# Interface mutations in a minibinder against an EthD domain-containing protein

The target is a bacterial EthD domain-containing protein.

Target sequence: MSIKTILGYDIVPGVSEEEYEAWLFDVHAPDLLANPHLDKIVFNKVLRPVTQASGGTADVPEGLTFYRIAEMYYADEEAYQRYLAWFDENPLPKDRGPGGRTAFRFYLVTESTTVTR

Starting binder, the first template: MEERIREIAAEFDVELWSASAYPLPNGLAVVAINGYSLRLDKYFTITILIRASDLETELMYRGVAKYIRESLEKLAKAMSGHLFFEYNFIKDNN

Predicted starting complex, target first:
Amino acid sequence: MSIKTILGYDIVPGVSEEEYEAWLFDVHAPDLLANPHLDKIVFNKVLRPVTQASGGTADVPEGLTFYRIAEMYYADEEAYQRYLAWFDENPLPKDRGPGGRTAFRFYLVTESTTVTR
Amino acid sequence: MEERIREIAAEFDVELWSASAYPLPNGLAVVAINGYSLRLDKYFTITILIRASDLETELMYRGVAKYIRESLEKLAKAMSGHLFFEYNFIKDNN
């Protein structure tokens, strides 16, 4: 049973998008992928919400203030638990991690079912 | 809700960066709290699975205070400068 975590987040005020992306792709993503229980990460920059059946983007709902979504892939629940344990045993130092850079809005553990053509 | 959580966090010497709730199906929600402990010089994120009907109740705020305290106790012992803490308010208050 595949597990995917889905994280919505914003960049902390005072951190530029350029600085954030340099850190995200050059430091943070490699540090995360060093964890052998994490299969894949996908980073999404939200282009626009769709708030109408027609696909329109009229007034954005008040609660939709984040512009980025990350997806992290695990083989199953056991892999996710081993991923957590691995970082307990291999902690990231303060200056390498998301503290002071990323403001998380939600963090969801989901069970994934893939349907393809 | 954010203002009240900021007051709670301040009692623990925590600078609140953000607190928000994200609705889920079936009357559930996730409360996300991002804070910086001035005393420990470390960051943390707490996520709380909760019933939407318990949002902004005094029971929720007591839970938030408990979770911040527990998170800081673990953060103080950790090598990491930022940790995530997941709590299940539904299970804890069942």

The structures and effects on binding reported here all come from computation, not from laboratory measurement.

## 1. F84I+E86F

F84I+E86F is predicted to diminish binding sharply. On binder strand 4, F84 rests against target F104 and Y107, while binder E86 only grazes target Y107 and V109. The variant has no reliable modelled placement. Losing the ring at 84 may cost aromatic packing, but the two mutations are not separated here.

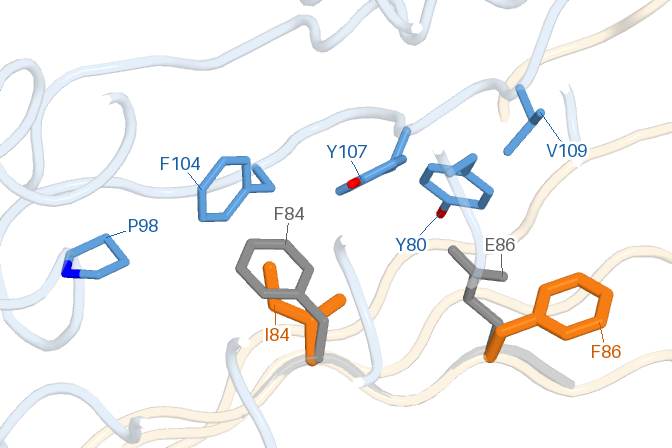
F84I+E86F overlaid on the template's pose near target F104, Y107 and V109, with old side chains gray, new ones orange and target residues blue. These views use one predicted model apiece and draw its polar contacts as dashes; only those that persist from model to model count as bonds in the text.

## 2. A78R

With A78R, predicted binding is greatly reduced, and the starting design remains the template. Binder A78 lies in a loop without lasting target contact. The variant's position on the target is uncertain, so contacts do not explain the loss.

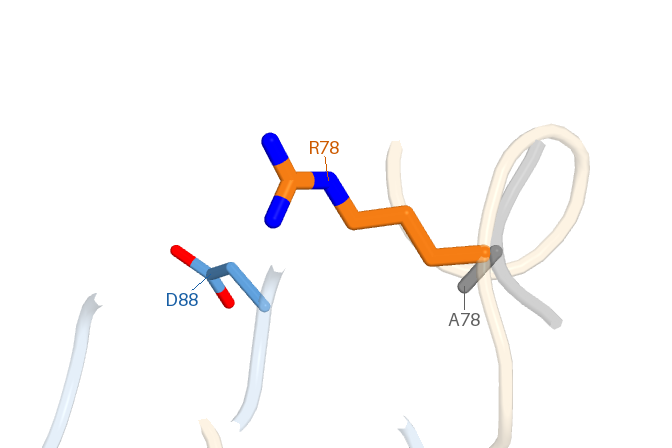
A78R superimposed on the template's pose, beside target D88.

## 3. F84W

F84W causes a large drop in predicted binding and is discarded. No dependable complex emerges, but the larger indole may fit poorly where the binder's phenylalanine meets target F104 and Y107.

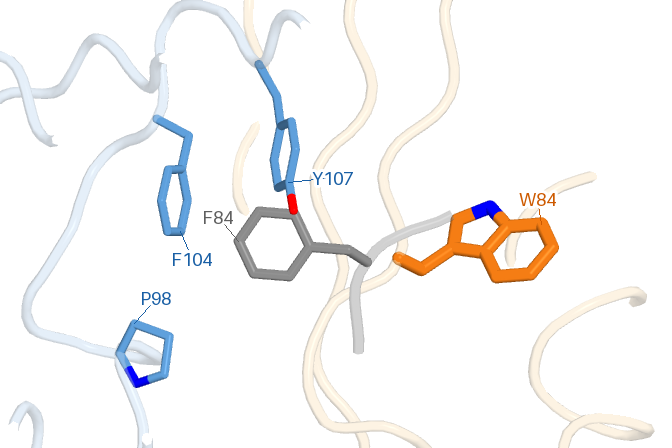
F84W with target P98, F104 and Y107.

## 4. S53E+H82F

Predicted binding falls steeply with S53E+H82F, so neither mutation is kept. Binder loop residue S53 has no stable target partner, whereas H82 on strand 4 lies against target P98 and G99 and hydrogen-bonds to the G99 backbone. Phenylalanine cannot make that bond, but with paired mutations and an unresolved binding mode, the cause stays open.

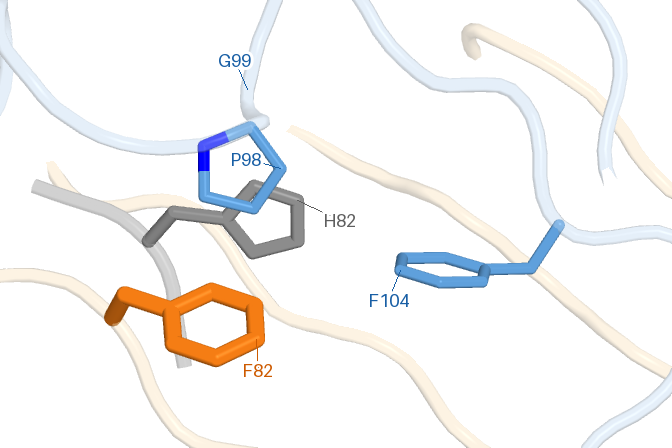
H82F with target P98, G99 and F104.

## 5. W17V+H82L

W17V+H82L is predicted to diminish binding severely and is set aside. Valine shrinks the binder's strand 1 side chain that touches target V12, and leucine removes the group that bonds to the backbone of target G99. The variant cannot be placed reliably, and either mutation could be responsible.

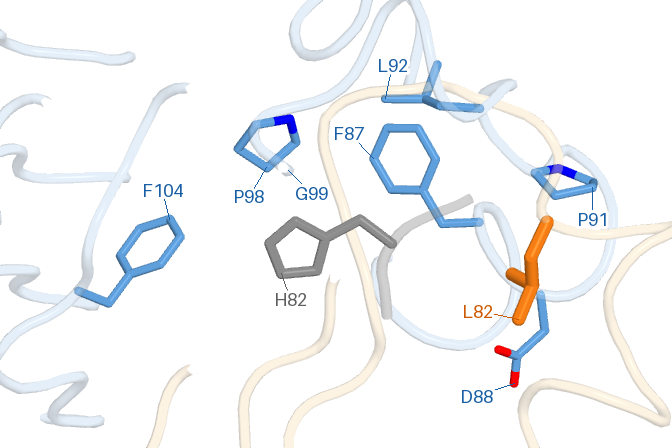
H82L overlaid on the template's pose, among target residues including L92, P98, G99 and F104.

## 6. G81D

G81D greatly reduces predicted binding, leaving the template as it is. Binder G81 forms a main-chain hydrogen bond with the backbone of target L92. Aspartate may be hard to accommodate where the two loops approach so closely, though no trustworthy model of the variant confirms this.

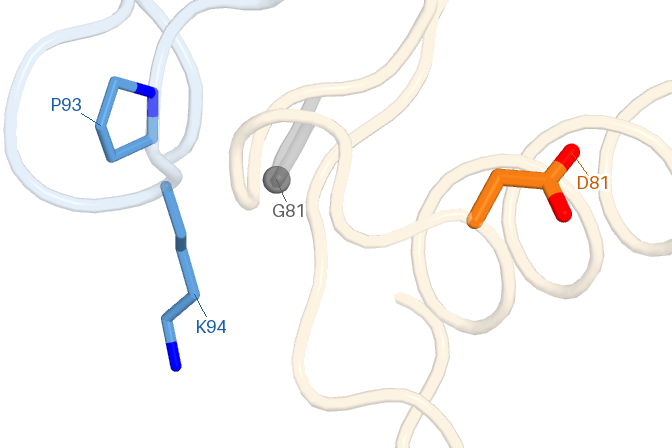
G81D placed on the template's pose, next to target P93 and K94.

## 7. F84M

Predicted binding is reduced by F84M, which is not retained. The variant's pose is uncertain. Methionine is hydrophobic but flexible, and it probably substitutes imperfectly for a flat ring against target F104 and Y107.

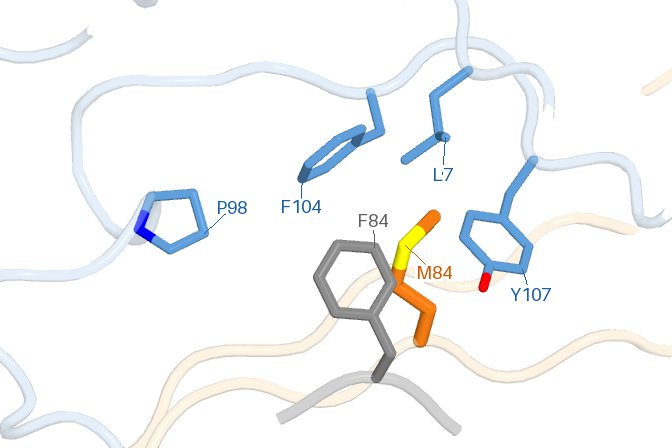
F84M with target L7, P98, F104 and Y107.

## 8. W17I

W17I is predicted to boost binding, and the variant becomes the template. Both side chains contact target V12, so the gain involves no new partner. A compact, β-branched isoleucine may suit binder strand 1 and this small aliphatic contact better than tryptophan does.

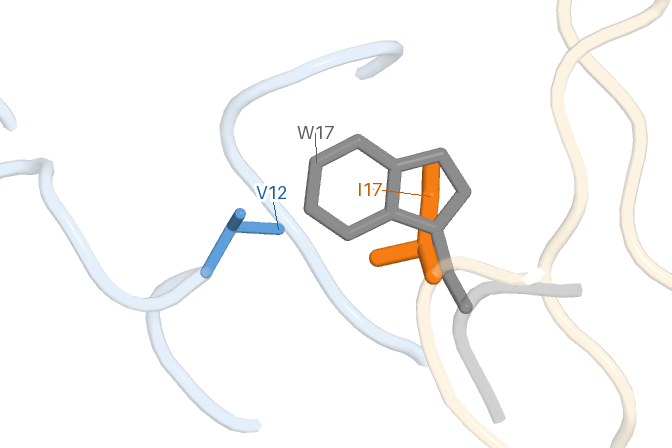
W17I beside target V12.

## 9. Y22F+A78R

Y22F+A78R improves predicted binding, and both mutations are carried forward. Binder R78 forms a salt bridge with D88 on a target helix, where alanine has no steady contact. On binder strand 1, F22 keeps the tyrosine's contact with target F106 but loses that with target F66.

The salt bridge is a plausible contributor, yet A78R alone fares very poorly in round 2. Its effect may depend on binder I17 or F22, and neither mutation can take sole credit.

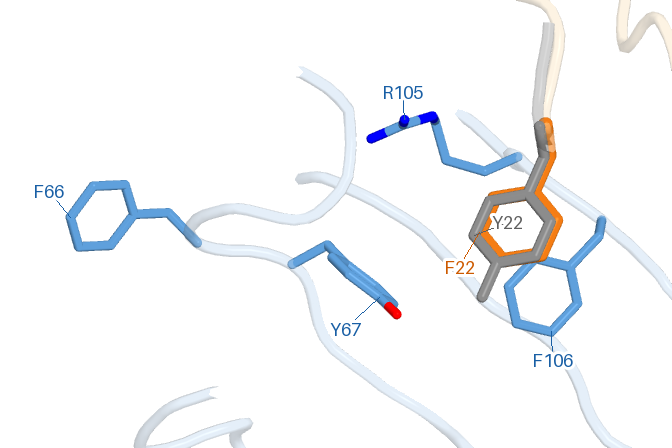
Y22F with target F66, Y67, R105 and F106.

## 10. M60F+H82F

Predicted binding is essentially unchanged by M60F+H82F, and the template stands. Position 60, on binder helix 2, engages the target with neither side chain. Binder F82 keeps contact with target P98, gives up the hydrogen bond to target G99 and reaches target F104. New nonpolar packing may offset the lost bond, suggesting that the drop in round 4 reflects S53E or the earlier template.

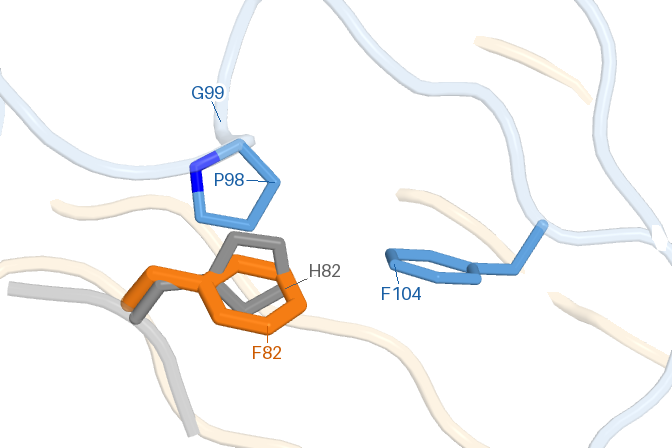
H82F alongside target P98, G99 and F104.

## 11. D41W

D41W is predicted to diminish binding greatly and is dropped. D41, on binder strand 3, lies against target K94 and forms a salt bridge with it, while tryptophan finds no lasting partner. Binder Y43 also loses target K94, and binder M79 loses target P91. The charge pair therefore appears to steady the surrounding interface.

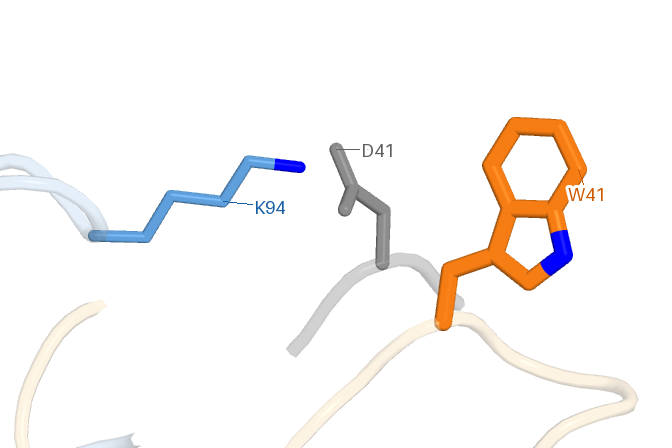
D41W beside target K94.

## 12. G81S+F84M

With G81S+F84M, predicted binding is reduced and the template is retained. Binder S81 exchanges glycine's backbone bond to target L92 for contact with target K94 and a hydrogen bond to its backbone. Binder M84 still touches target F104 and Y107, and binder R78 gains packing against target D88. These contacts show no obvious deficit, but F84M alone is unfavorable in round 7, making it the likelier cause.

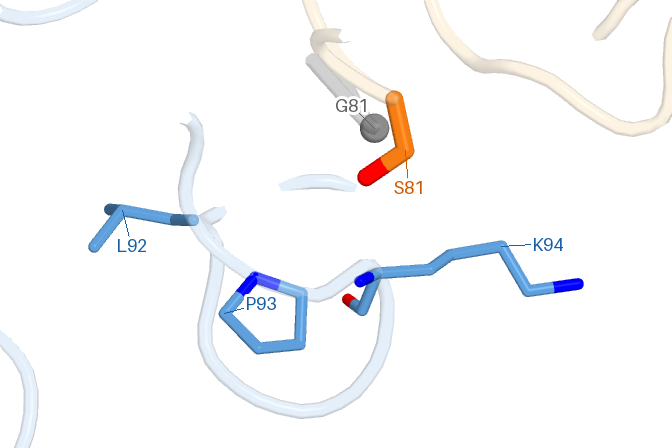
G81S with target L92, P93 and K94.

## 13. D41A+F84M

A large loss of predicted binding follows D41A+F84M, and the pair is rejected. Binder A41 makes a backbone hydrogen bond with target K94 but cannot form the salt bridge, and binder G81 loses its bond to target L92. Binder M84 retains target F104 and Y107, while binder H82 gains contact with target G99. The loss exceeds those in rounds 7 and 12, which suggests that removing the charge adds to the cost of methionine.

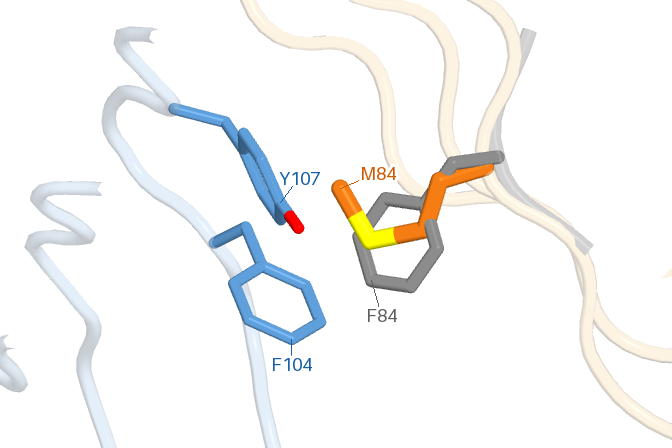
F84M with target F104 and Y107.

## 14. A32M+N34E

A32M+N34E strongly reduces predicted binding and goes no further. On binder strand 2, A32 sits against target R105, while binder N34 contacts target A103 and F104 and hydrogen-bonds to the F104 backbone. Longer side chains might crowd this target strand, and glutamate lacks asparagine's amide donor. Without a credible pose, neither explanation can be singled out.

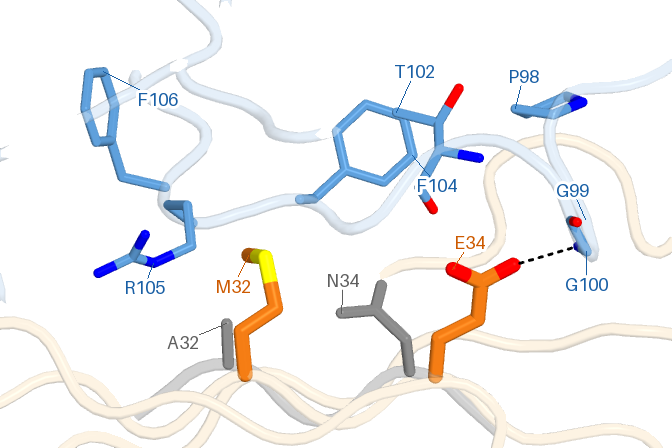
A32M+N34E near target residues including G100, T102, F104, R105 and F106.

## 15. T47F

T47F is predicted to boost binding and joins the template. Threonine on binder strand 3 scarcely reaches target Y107, whereas phenylalanine lies against target F104, F106 and Y107. The ring probably fills unused space beside this aromatic patch. Elsewhere, binder H82 gains contact with target G99, and binder N34 stops packing against target F104.

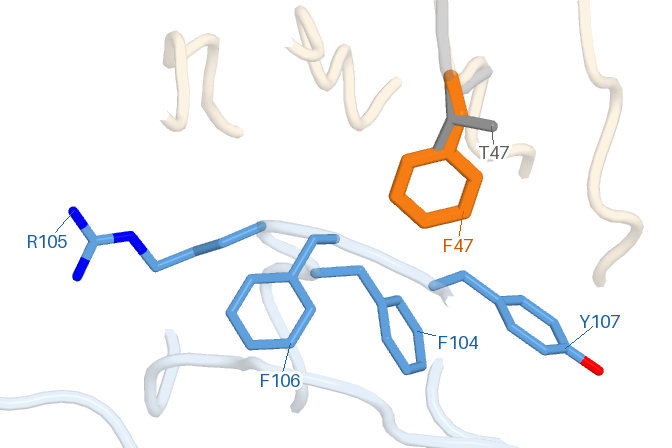
T47F with target F104, R105, F106 and Y107.

## 16. G81S+H82F

G81S+H82F leaves predicted binding about level and is not adopted. Binder S81 again trades the bond to target L92 for packing and a backbone bond at target K94. Binder F82 keeps target P98 and F104 but loses both packing and bonding to target G99, while binder F22 picks up target F66. These exchanges seem to balance, so this template apparently tolerates a small polar residue at 81 together with a nonpolar ring at 82.

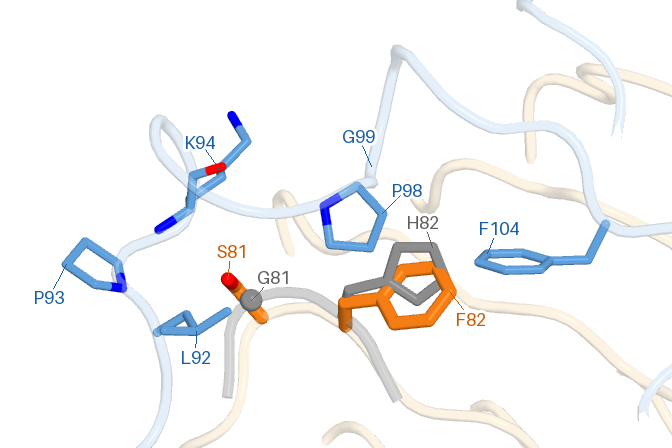
G81S+H82F with target L92, K94, P98, G99 and F104.

## 17. F22Y+V30Q

Predicted binding is improved by F22Y+V30Q, giving a new template. On binder strand 2, V30 only brushes target R105, but glutamine lies along target F106 and hydrogen-bonds to the backbone of target Y107. Binder position 22 returns to tyrosine and still contacts target F106, while binder H82 loses target F104. The new contacts point to Q30 as the likelier source of the gain, although it is not tested alone.

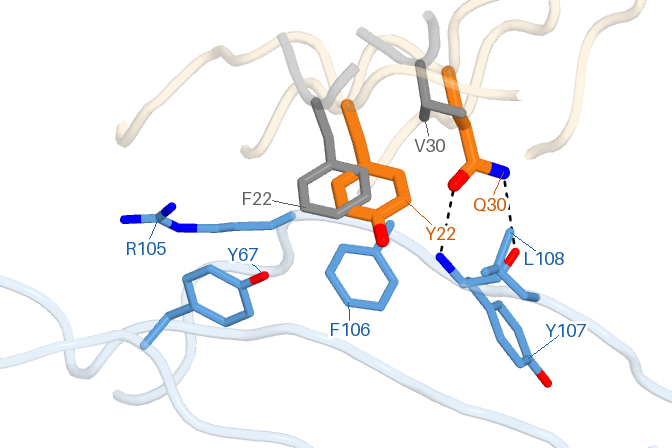
F22Y+V30Q with target Y67, R105, F106, Y107 and L108.

## 18. F84W

On this template, F84W is predicted to diminish binding, so phenylalanine stays. Binder W84 keeps target F104 and adds target P98, and binder H82 regains target F104. The added contacts do not explain the decline. As in round 3, the indole may be too bulky to fit comfortably.

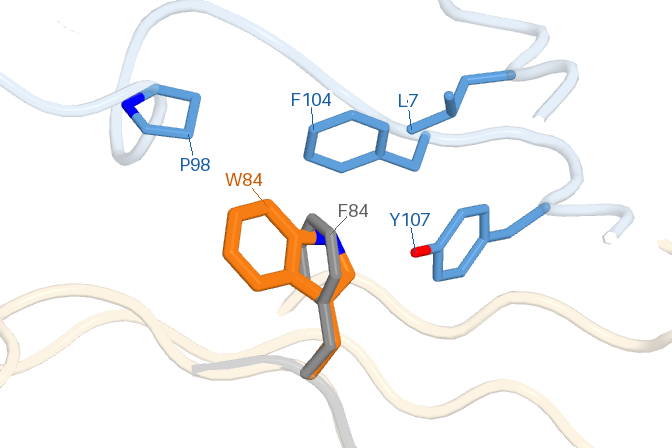
F84W with target L7, P98, F104 and Y107.

## The best design and what the target favors

The best design is the round 17 template, which differs from the start by W17I+V30Q+T47F+A78R. Its predicted binding is greatly improved over the start, and its interface is modelled with confidence.

Final sequence: MEERIREIAAEFDVELISASAYPLPNGLAQVAINGYSLRLDKYFTIFILIRASDLETELMYRGVAKYIRESLEKLAKRMSGHLFFEYNFIKDNN

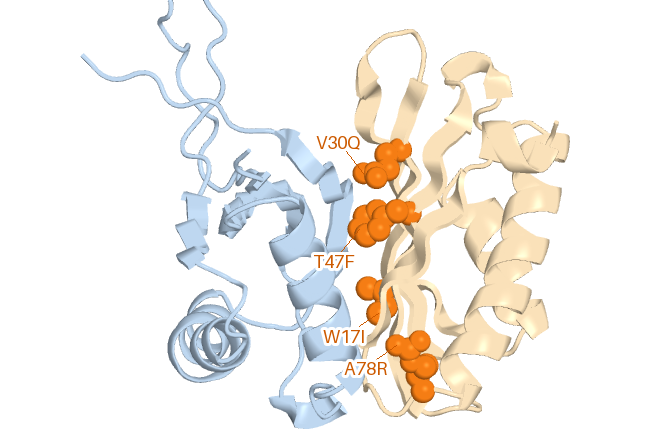
The final complex, with the target pale blue, the binder pale orange and the side chains that differ from the start as orange spheres.

The predictions favor a binder that covers the target's aromatic strand residues F104, F106 and Y107 with rings: phenylalanine at binder positions 47 and 84, and tyrosine or phenylalanine at 22. Amide side chains at binder positions 30 and 34 bond to the same strand's backbone, while the small binder residues A32 and T45 fit against target R105 and F104, respectively. At binder position 17, isoleucine is preferred to tryptophan against target V12.

Around this core, the models favor aspartate at binder position 41 to pair with target K94, supported by binder Y43. Binder R78 pairs with target D88, though its value appears to depend on context, and binder M79 covers target P91. Glycine at binder position 81 and histidine at 82 bond to the target's loop backbone, with serine and phenylalanine tolerated in some combinations but offering no predicted gain.

The predictions argue against removing the charge at binder position 41, placing aspartate at 81, or using methionine or tryptophan at 84. They also disfavor F84I+E86F, S53E+H82F, W17V+H82L and A32M+N34E as pairs, without showing which member is responsible.